Q: The target is a type II toxin-antitoxin system RelE/ParE family toxin from Jiella.

Target sequence: MSRLHFTPAADRDLAAIYIYSYARFGQAQADRYVTEIVRRCEAVASGRLPSRDASRYRKGLRSHRTGSHIVFHLDSGRGELLVVRILHSRMRLDDHL

Starting nanobody, numbered sequentially: QVQLVESGGGLVQPGGSLRLSCVASGFWHNKMMRNWFRQAPGKEREFVAGVMGEWVGLYYADSVKGRFTVSRDDAKNTVYLQMNSLKPEDTGVYYCKRYNRQQSVTLWGQGTQVTVSS

A model of the two together, with the target as the first chain:
Amino acid sequence: MSRLHFTPAADRDLAAIYIYSYARFGQAQADRYVTEIVRRCEAVASGRLPSRDASRYRKGLRSHRTGSHIVFHLDSGRGELLVVRILHSRMRLDDHL
Amino acid sequence: QVQLVESGGGLVQPGGSLRLSCVASGFWHNKMMRNWFRQAPGKEREFVAGVMGEWVGLYYADSVKGRFTVSRDDAKNTVYLQMNSLKPEDTGVYYCKRYNRQQSVTLWGQGTQVTVSS
């Protein structure tokens, strides 16, 4: 079975996204958006969704988009996915990776 | 089946403390989006505090920061809300909410009443 893990930095990213979305769009929208981020991470971990090469930022790094965010992750072996960062697509990614 | 059950509510004087528990039973698969909300009479349900992921646990609404603490015991599938320095405005029904991977949605508990009153 695939496993999904988040680094401390990725946890902070996800929490910030939830708080921002909650304040701006309310609970229902924040729930839907953050749940979709997690669901798509699970789908990537299980091989149901593809990811893109992101090794220009860090060896072995891959990414996929969900909404306005890009999720960065590493294959931590044995079908496990480690989410490293979740960054807004308009950020200067070199400053955050 | 899967279920969240809150407990630990009650009547307390201003300045007092309570510890709420949220026990998850059934199959949950992950430790994501474990949040506390509350609803005062006549008001909408509002976010209080929570643990979004497995590492970074703790984010809080401004109104409770410094007074409330979220913690967890993953072996017991339990999330806690320690409430200190309670004020009458903390009165309400407290709900926990948690992501369930099998159903791909977040689920709510049934709530526990907290009343802060002289």
């Amino acid at each position: 079975m695939s496993r999904l893990h988040f680094t401390p930095a990725a946890d902070r990213d996800l929490a910030a996204i939830y708080i921002y979305s909650y304040a701006r769009f309310g609970q229902a929208q924040a729930d839907r958006y953050v749940t979709e981020i997690v669901r798509r991470c699970e789908a990537v971990a299980s091989g149901r969704l593809p990811s893109r090469d992101a090794s220009r930022y860090r060896k072995g790094l891959r990414s996929h988009r969900t909404g306005s965010h890009i999720v960065f992750h590493l294959d931590s072996g044995r079908g496990e996915l480690l989410v490293v960062r979740i960054l807004h697509s308009r950020m200067r990614l070199d400053d955050h990776l | 089946q899967v279920q969240l059950v809150e407990s630990g509510g009650g009547l307390v004087q201003p300045g007092g403390s309570l510890r709420l528990s949220c026990v998850a039973s059934g199959f949950w698969h992950n430790k994501m989006m474990r949040n506390w909300f509350r609803q005062a009479p006549g008001k909408e349900r509002e976010f209080v505090a929570g643990v979004m992921g497995e590492w970074v646990g703790l984010y809080y609404a401004d109104s409770v920061k410094g007074r409330f603490t979220v913690s967890r015991d993953d072996a017991k599938n339990t999330v806690y809300l320690q409430m200190n320095s309670l004020k009458p405005e903390d009165t309400g029904v407290y709900y926990c909410k948690r992501y369930n991977r099998q159903q791909s949605v977040t689920l709510w508990g049934q709530g526990t009443q907290v009343t802060v009153s002289s």

A: Every structure and outcome here comes from computational prediction, not from laboratory measurement.

Q: What does G53N/S104Y do to the starting nanobody?

A: Predicted affinity falls. The binder's G53, in CDR2, only grazes target D11, and S104, in CDR3, has no stable contact. With both enlarged, the model cannot place the binder reliably. The loop may need glycine's flexibility, but the pair hides which substitution is responsible.

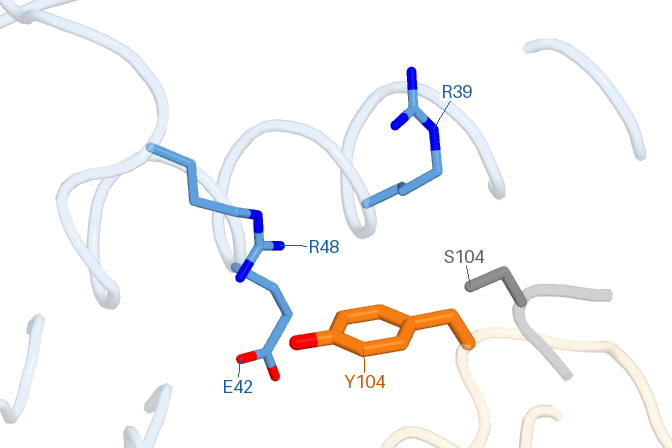
S104Y near target R39, E42 and R48, with the old side chain gray, the new one orange and target residues blue. Dashes in these pictures mark polar contacts in a single prediction; some don't hold up in repeat predictions, and the text doesn't count them.

Q: And M52P?

A: It comes out behind in the prediction. M52, in CDR2, lies against target L14, A15, Y18 and V34, and the proline design has no dependable binding mode. Proline probably cannot reach across this hydrophobic patch, and it also constrains the backbone.

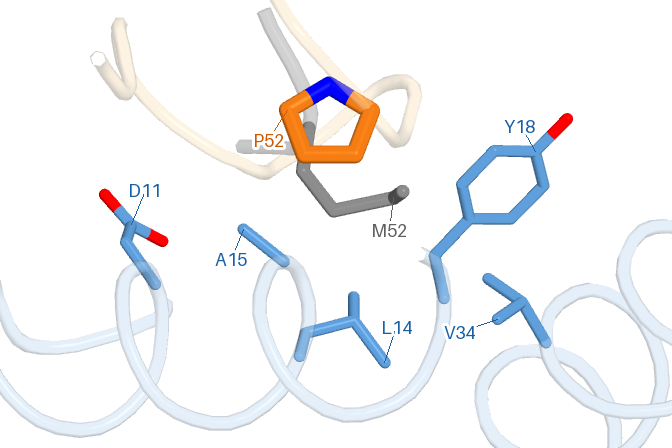
M52P with target D11, L14, A15, Y18 and V34.

Q: How does M33L/V105I fare?

A: The pair is expected to hurt. M33, in CDR1, rests on target V34 and T35, while V105, in CDR3, makes no lasting contact. Both substitutions are conservative, yet the modelled complex becomes uncertain, and neither can be blamed alone.

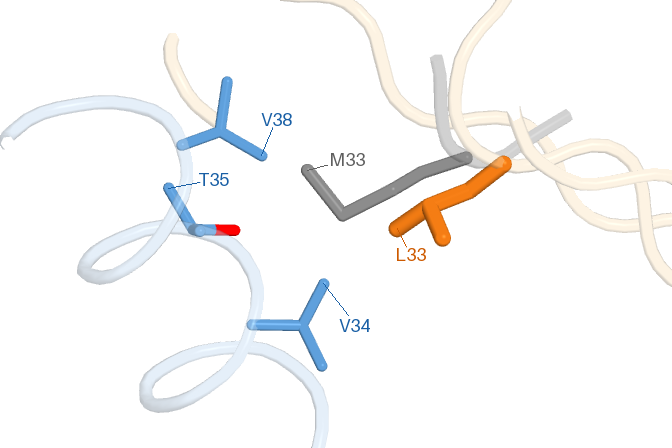
M33L with target V34, T35 and V38.

Q: What about Y99L?

A: Predicted affinity rises, making this the new parent. The CDR3 tyrosine sits against target T35, whereas leucine only brushes D31 and T35. The binder's M52 also loses its packing with Y18 and V34, and its R101 with E42. A smaller side chain may fit this helix more easily, but the contacts do not explain the gain.

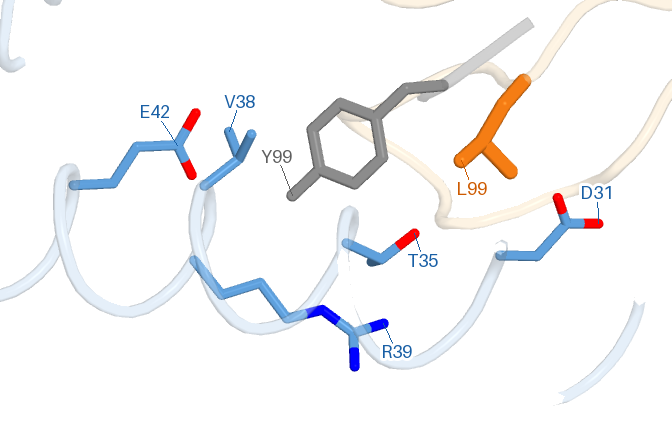
Y99L with target D31, T35, V38, R39 and E42.

Q: What happens with E54K?

A: Predicted affinity drops. Either side chain leaves this CDR2 position with a backbone hydrogen bond to target D11, so the contacts offer no explanation. The charge reversal might matter, although being near an aspartate is evidently not enough to favor lysine.

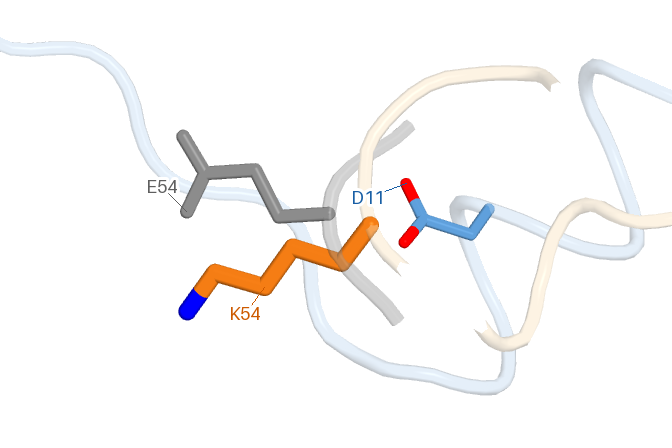
E54K beside target D11.

Q: And Y59D/R101Q?

A: This design lands far behind in the prediction. Y59, in CDR2, covers target A15, Y18 and I19, while R101, in CDR3, lightly touches F6, V38 and E42. No reliable complex emerges afterward. Putting a charge on a hydrophobic patch is a plausible cost, though the substitution at 101 may contribute.

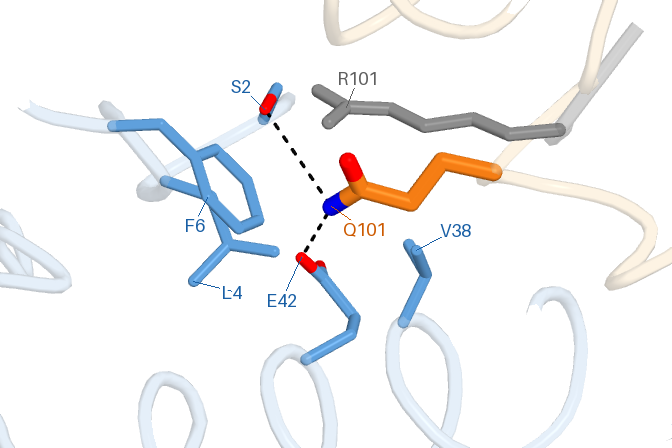
R101Q with target S2, L4, F6, V38 and E42.

Q: What comes of E54S/G57T?

A: Predicted affinity is about level, and the parent stays. In CDR2, S54 gives up the backbone hydrogen bond to target D11, while T57 packs against D11 and R12 where glycine made little contact. Elsewhere the binder gains contacts with D11 and S2 but loses some with Y18, so the changes may cancel.

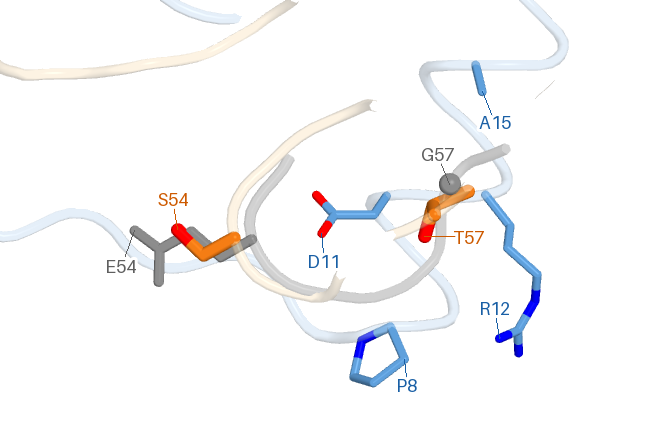
E54S/G57T with target P8, D11, R12 and A15.

Q: How about M33L/M52F?

A: It comes out ahead in the prediction and becomes the parent, retaining L99. Position 33 moves from target Y18 to V34. At 52, methionine's contacts with L14 and A15 give way to a ring spanning A15, Y18 and I19, which plausibly suits that hydrophobic helix face. The binder's K97 gains a hydrogen bond to Y18 and its V56 gains contacts with P8 and D11, although N35 and Y59 lose Y18. M33L appeared in a losing pair earlier, but neither substitution is isolated here.

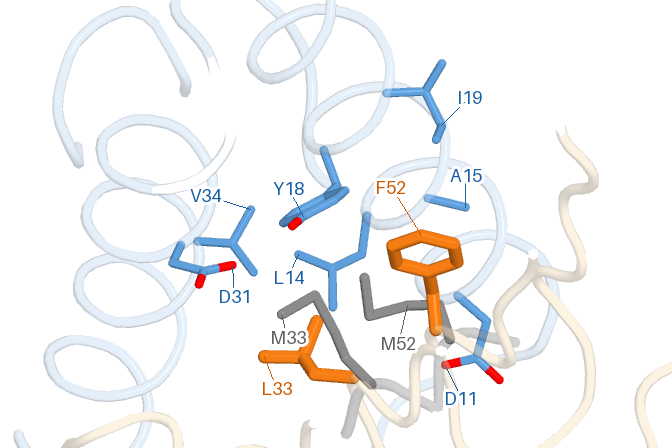
M33L/M52F with target D11, L14, A15, Y18, I19, D31 and V34.

Q: What does L33V/S104T do?

A: Predicted affinity falls sharply. In the parent, L33 meets target V34 and S104 meets R39, but this design has no trustworthy placement. Both new side chains branch right beside the backbone, which could disturb either loop.

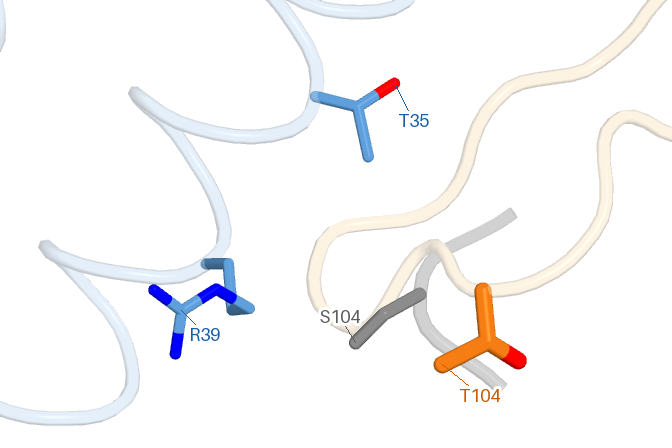
S104T, overlaid on the parent's pose, with target T35 and R39.

Q: And L33I?

A: It is expected to hurt badly. Isoleucine still touches target V34, but the binder's F52 loses I19. Since leucine and isoleucine are the same size, shape seems to matter: branching near the backbone may shift the neighboring packing, which would also fit the valine result.

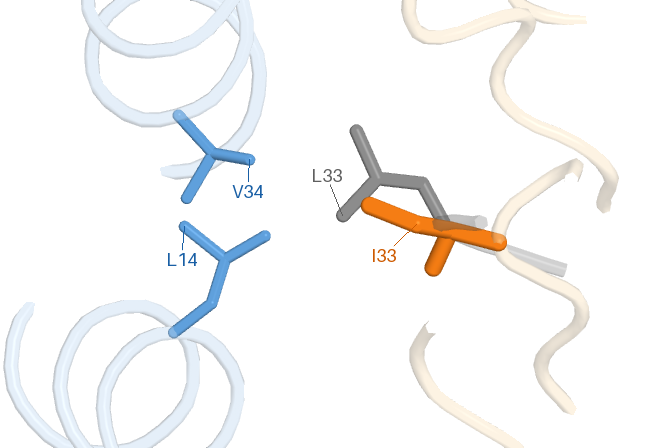
L33I with target L14 and V34.

Q: How does G53A fare?

A: It falls far behind in the prediction. G53 has only a glancing contact with target D11, yet one added methyl group leaves the binder's position unresolved. CDR2 probably needs either the space or a backbone conformation that glycine allows.

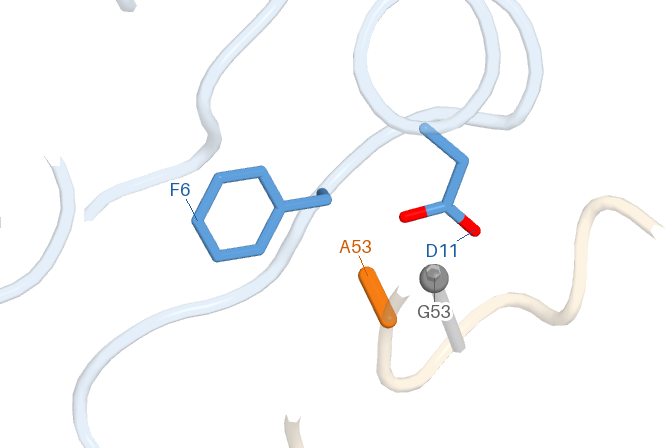
G53A near target F6 and D11.

Q: What about W55S/T106R?

A: Predicted affinity drops steeply. W55, in CDR2, hydrogen bonds to the backbone of target F6 and both packs against and bonds to D11. T106, in CDR3, lies against D31. The model finds no convincing complex for the pair. Arginine might be too bulky despite its complementary charge, or serine may offer too little.

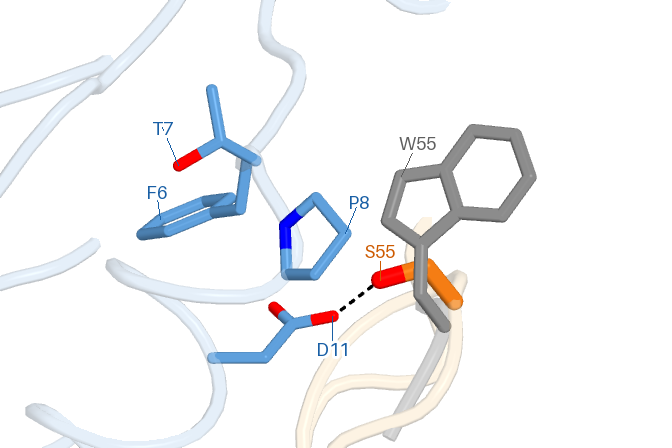
W55S with target F6, T7, P8 and D11.

Q: And H29V/R101H?

A: This pair comes out well behind in the prediction. In CDR1, valine loses H29's contact with target M1. H101 keeps V38 and touches T35, but loses S2 and L4 and trades the E42 salt bridge for a hydrogen bond. The binder also loses F52's contact with I19 and V56's backbone bond to D11. New contacts with H5 and A15 apparently do not compensate.

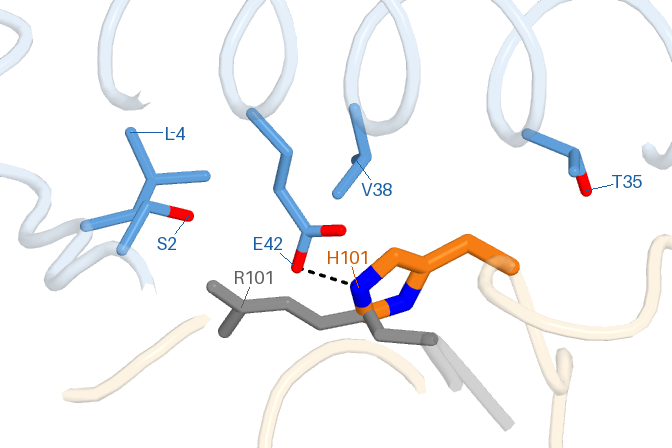
R101H with target S2, L4, T35, V38 and E42.

Q: What is the effect of G53N/T106Q?

A: A large loss in predicted affinity. The parent's G53 skims target D11 and its T106 rests on D31, while the new design cannot be placed with confidence. Given the alanine result, losing glycine could be sufficient, so little can be said about Q106.

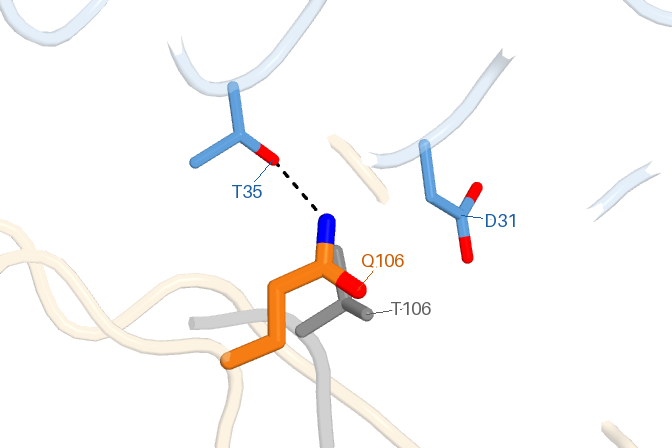
T106Q with target D31 and T35.

Q: What happens with W55T?

A: It is expected to help, and T55 is carried into the new parent. Threonine gives up tryptophan's bond to target F6 and its packing on D11, but keeps the backbone bond to D11 and adds another hydrogen bond to it. The binder's E54 now bonds to the F6 backbone instead. A small hydroxyl side chain seems to suit this aspartate, so the earlier W55S/T106R loss need not mean that tryptophan is required.

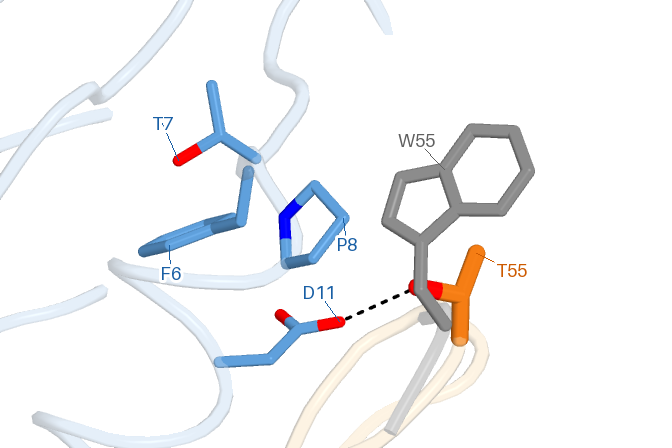
W55T with target F6, T7, P8 and D11.

Q: How about L99F/S104A?

A: Predicted affinity falls a long way. F99 touches target T35 and V38 just as leucine does, while A104 loosens the contact with R39. The binder's H29 loses M1, E54 loses its F6 bond and V56 its packing on D11, though Y59 regains A15. Together with Y99L, this suggests that a ring fits poorly at 99, but S104A may share the blame.

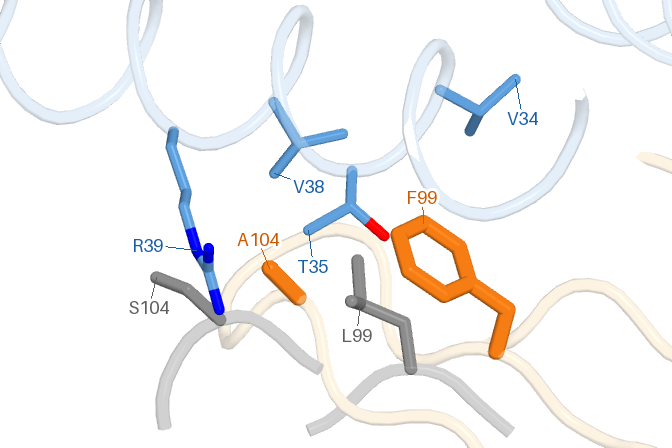
L99F/S104A with target V34, T35, V38 and R39.

Q: And F52Y?

A: The prediction puts it far behind. F52 lies across target A15, Y18 and I19, and adding a hydroxyl leaves no credible binding mode. That polar group may be crowded or buried without a partner.

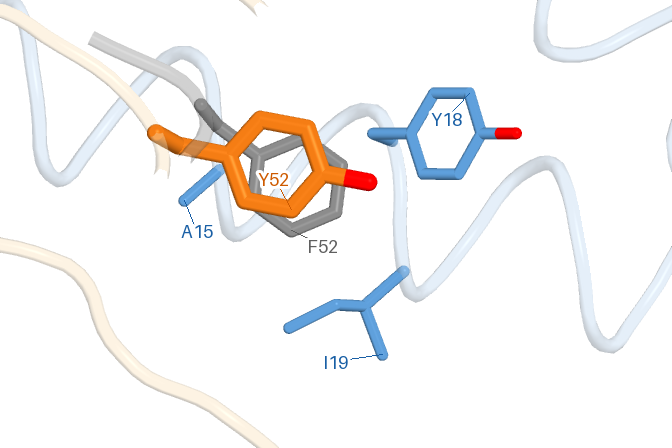
F52Y with target A15, Y18 and I19.

Q: What does H29F/K97I do?

A: It is expected to hurt severely. H29 touches target M1, while K97, at the base of CDR3, hydrogen bonds to Y18 and forms a salt bridge with D31. The resulting complex is too uncertain to read. Isoleucine can make neither polar interaction, a likely cost, although H29F is not tested separately.

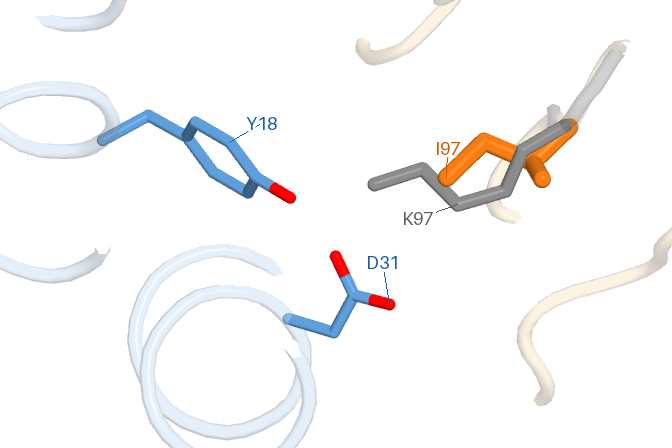
K97I, overlaid on the parent's pose, with target Y18 and D31.

Q: How does M32F/R101T fare?

A: Predicted affinity rises, and both substitutions are kept. In CDR1, M32 touches only target F6, whereas phenylalanine also reaches L14 and V38, plausibly filling a hydrophobic hollow between strand and helices. T101 gives up V38 and replaces the E42 salt bridge with a hydrogen bond. The binder's N30 also bonds to E42, L33 gains Y18, and E54 packs against H5. The credit belongs to the pair.

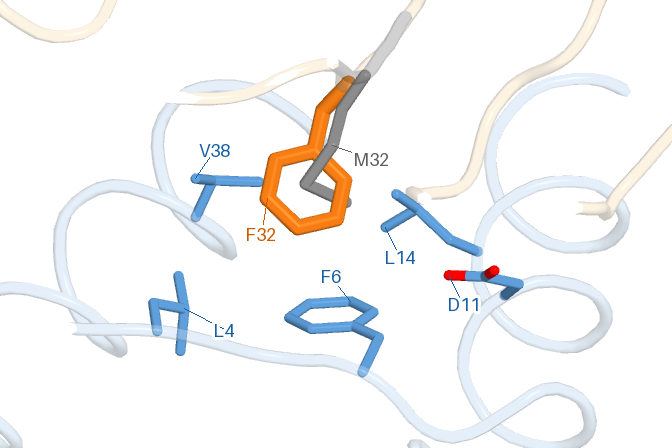
M32F with target L4, F6, D11, L14 and V38.

Q: Which design is best overall?

A: That last one, which carries M32F/M33L/M52F/W55T/Y99L/R101T. It comes out far ahead of the start in the prediction, with a confidently modelled interface.

Final sequence: QVQLVESGGGLVQPGGSLRLSCVASGFWHNKFLRNWFRQAPGKEREFVAGVFGETVGLYYADSVKGRFTVSRDDAKNTVYLQMNSLKPEDTGVYYCKRLNTQQSVTLWGQGTQVTVSS

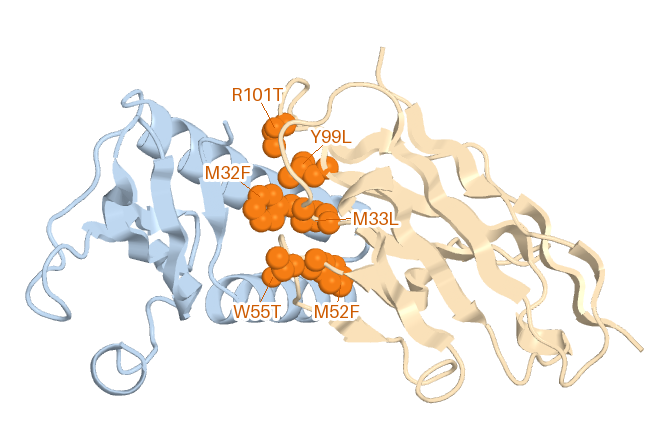
The final complex, with the target pale blue, the binder pale orange and side chains that differ from the start as orange spheres.

Q: What does this target want from a binder?

A: The predictions favor a closely fitted hydrophobic center. The binder's F32 covers target F6, L14 and V38, L33 meets Y18 and V34, F52 spans A15, Y18 and I19, and L99 rests on T35 and V38. Y59 adds packing on I19, and framework F37, F47 and W108 extend the surface to Y22 and Q27.

Around that center, they favor polar partners for the target's acidic residues: T55 and the backbone of 54 to 56 for D11, K97 and T106 for D31, and N30 and T101 for E42.

They disfavor replacing G53, proline or tyrosine at 52, isoleucine at 33, and lysine at 54. Less certainly, since the evidence comes from pairs, they also argue against aspartate at 59, losing the lysine at 97, and returning to a ring at 99.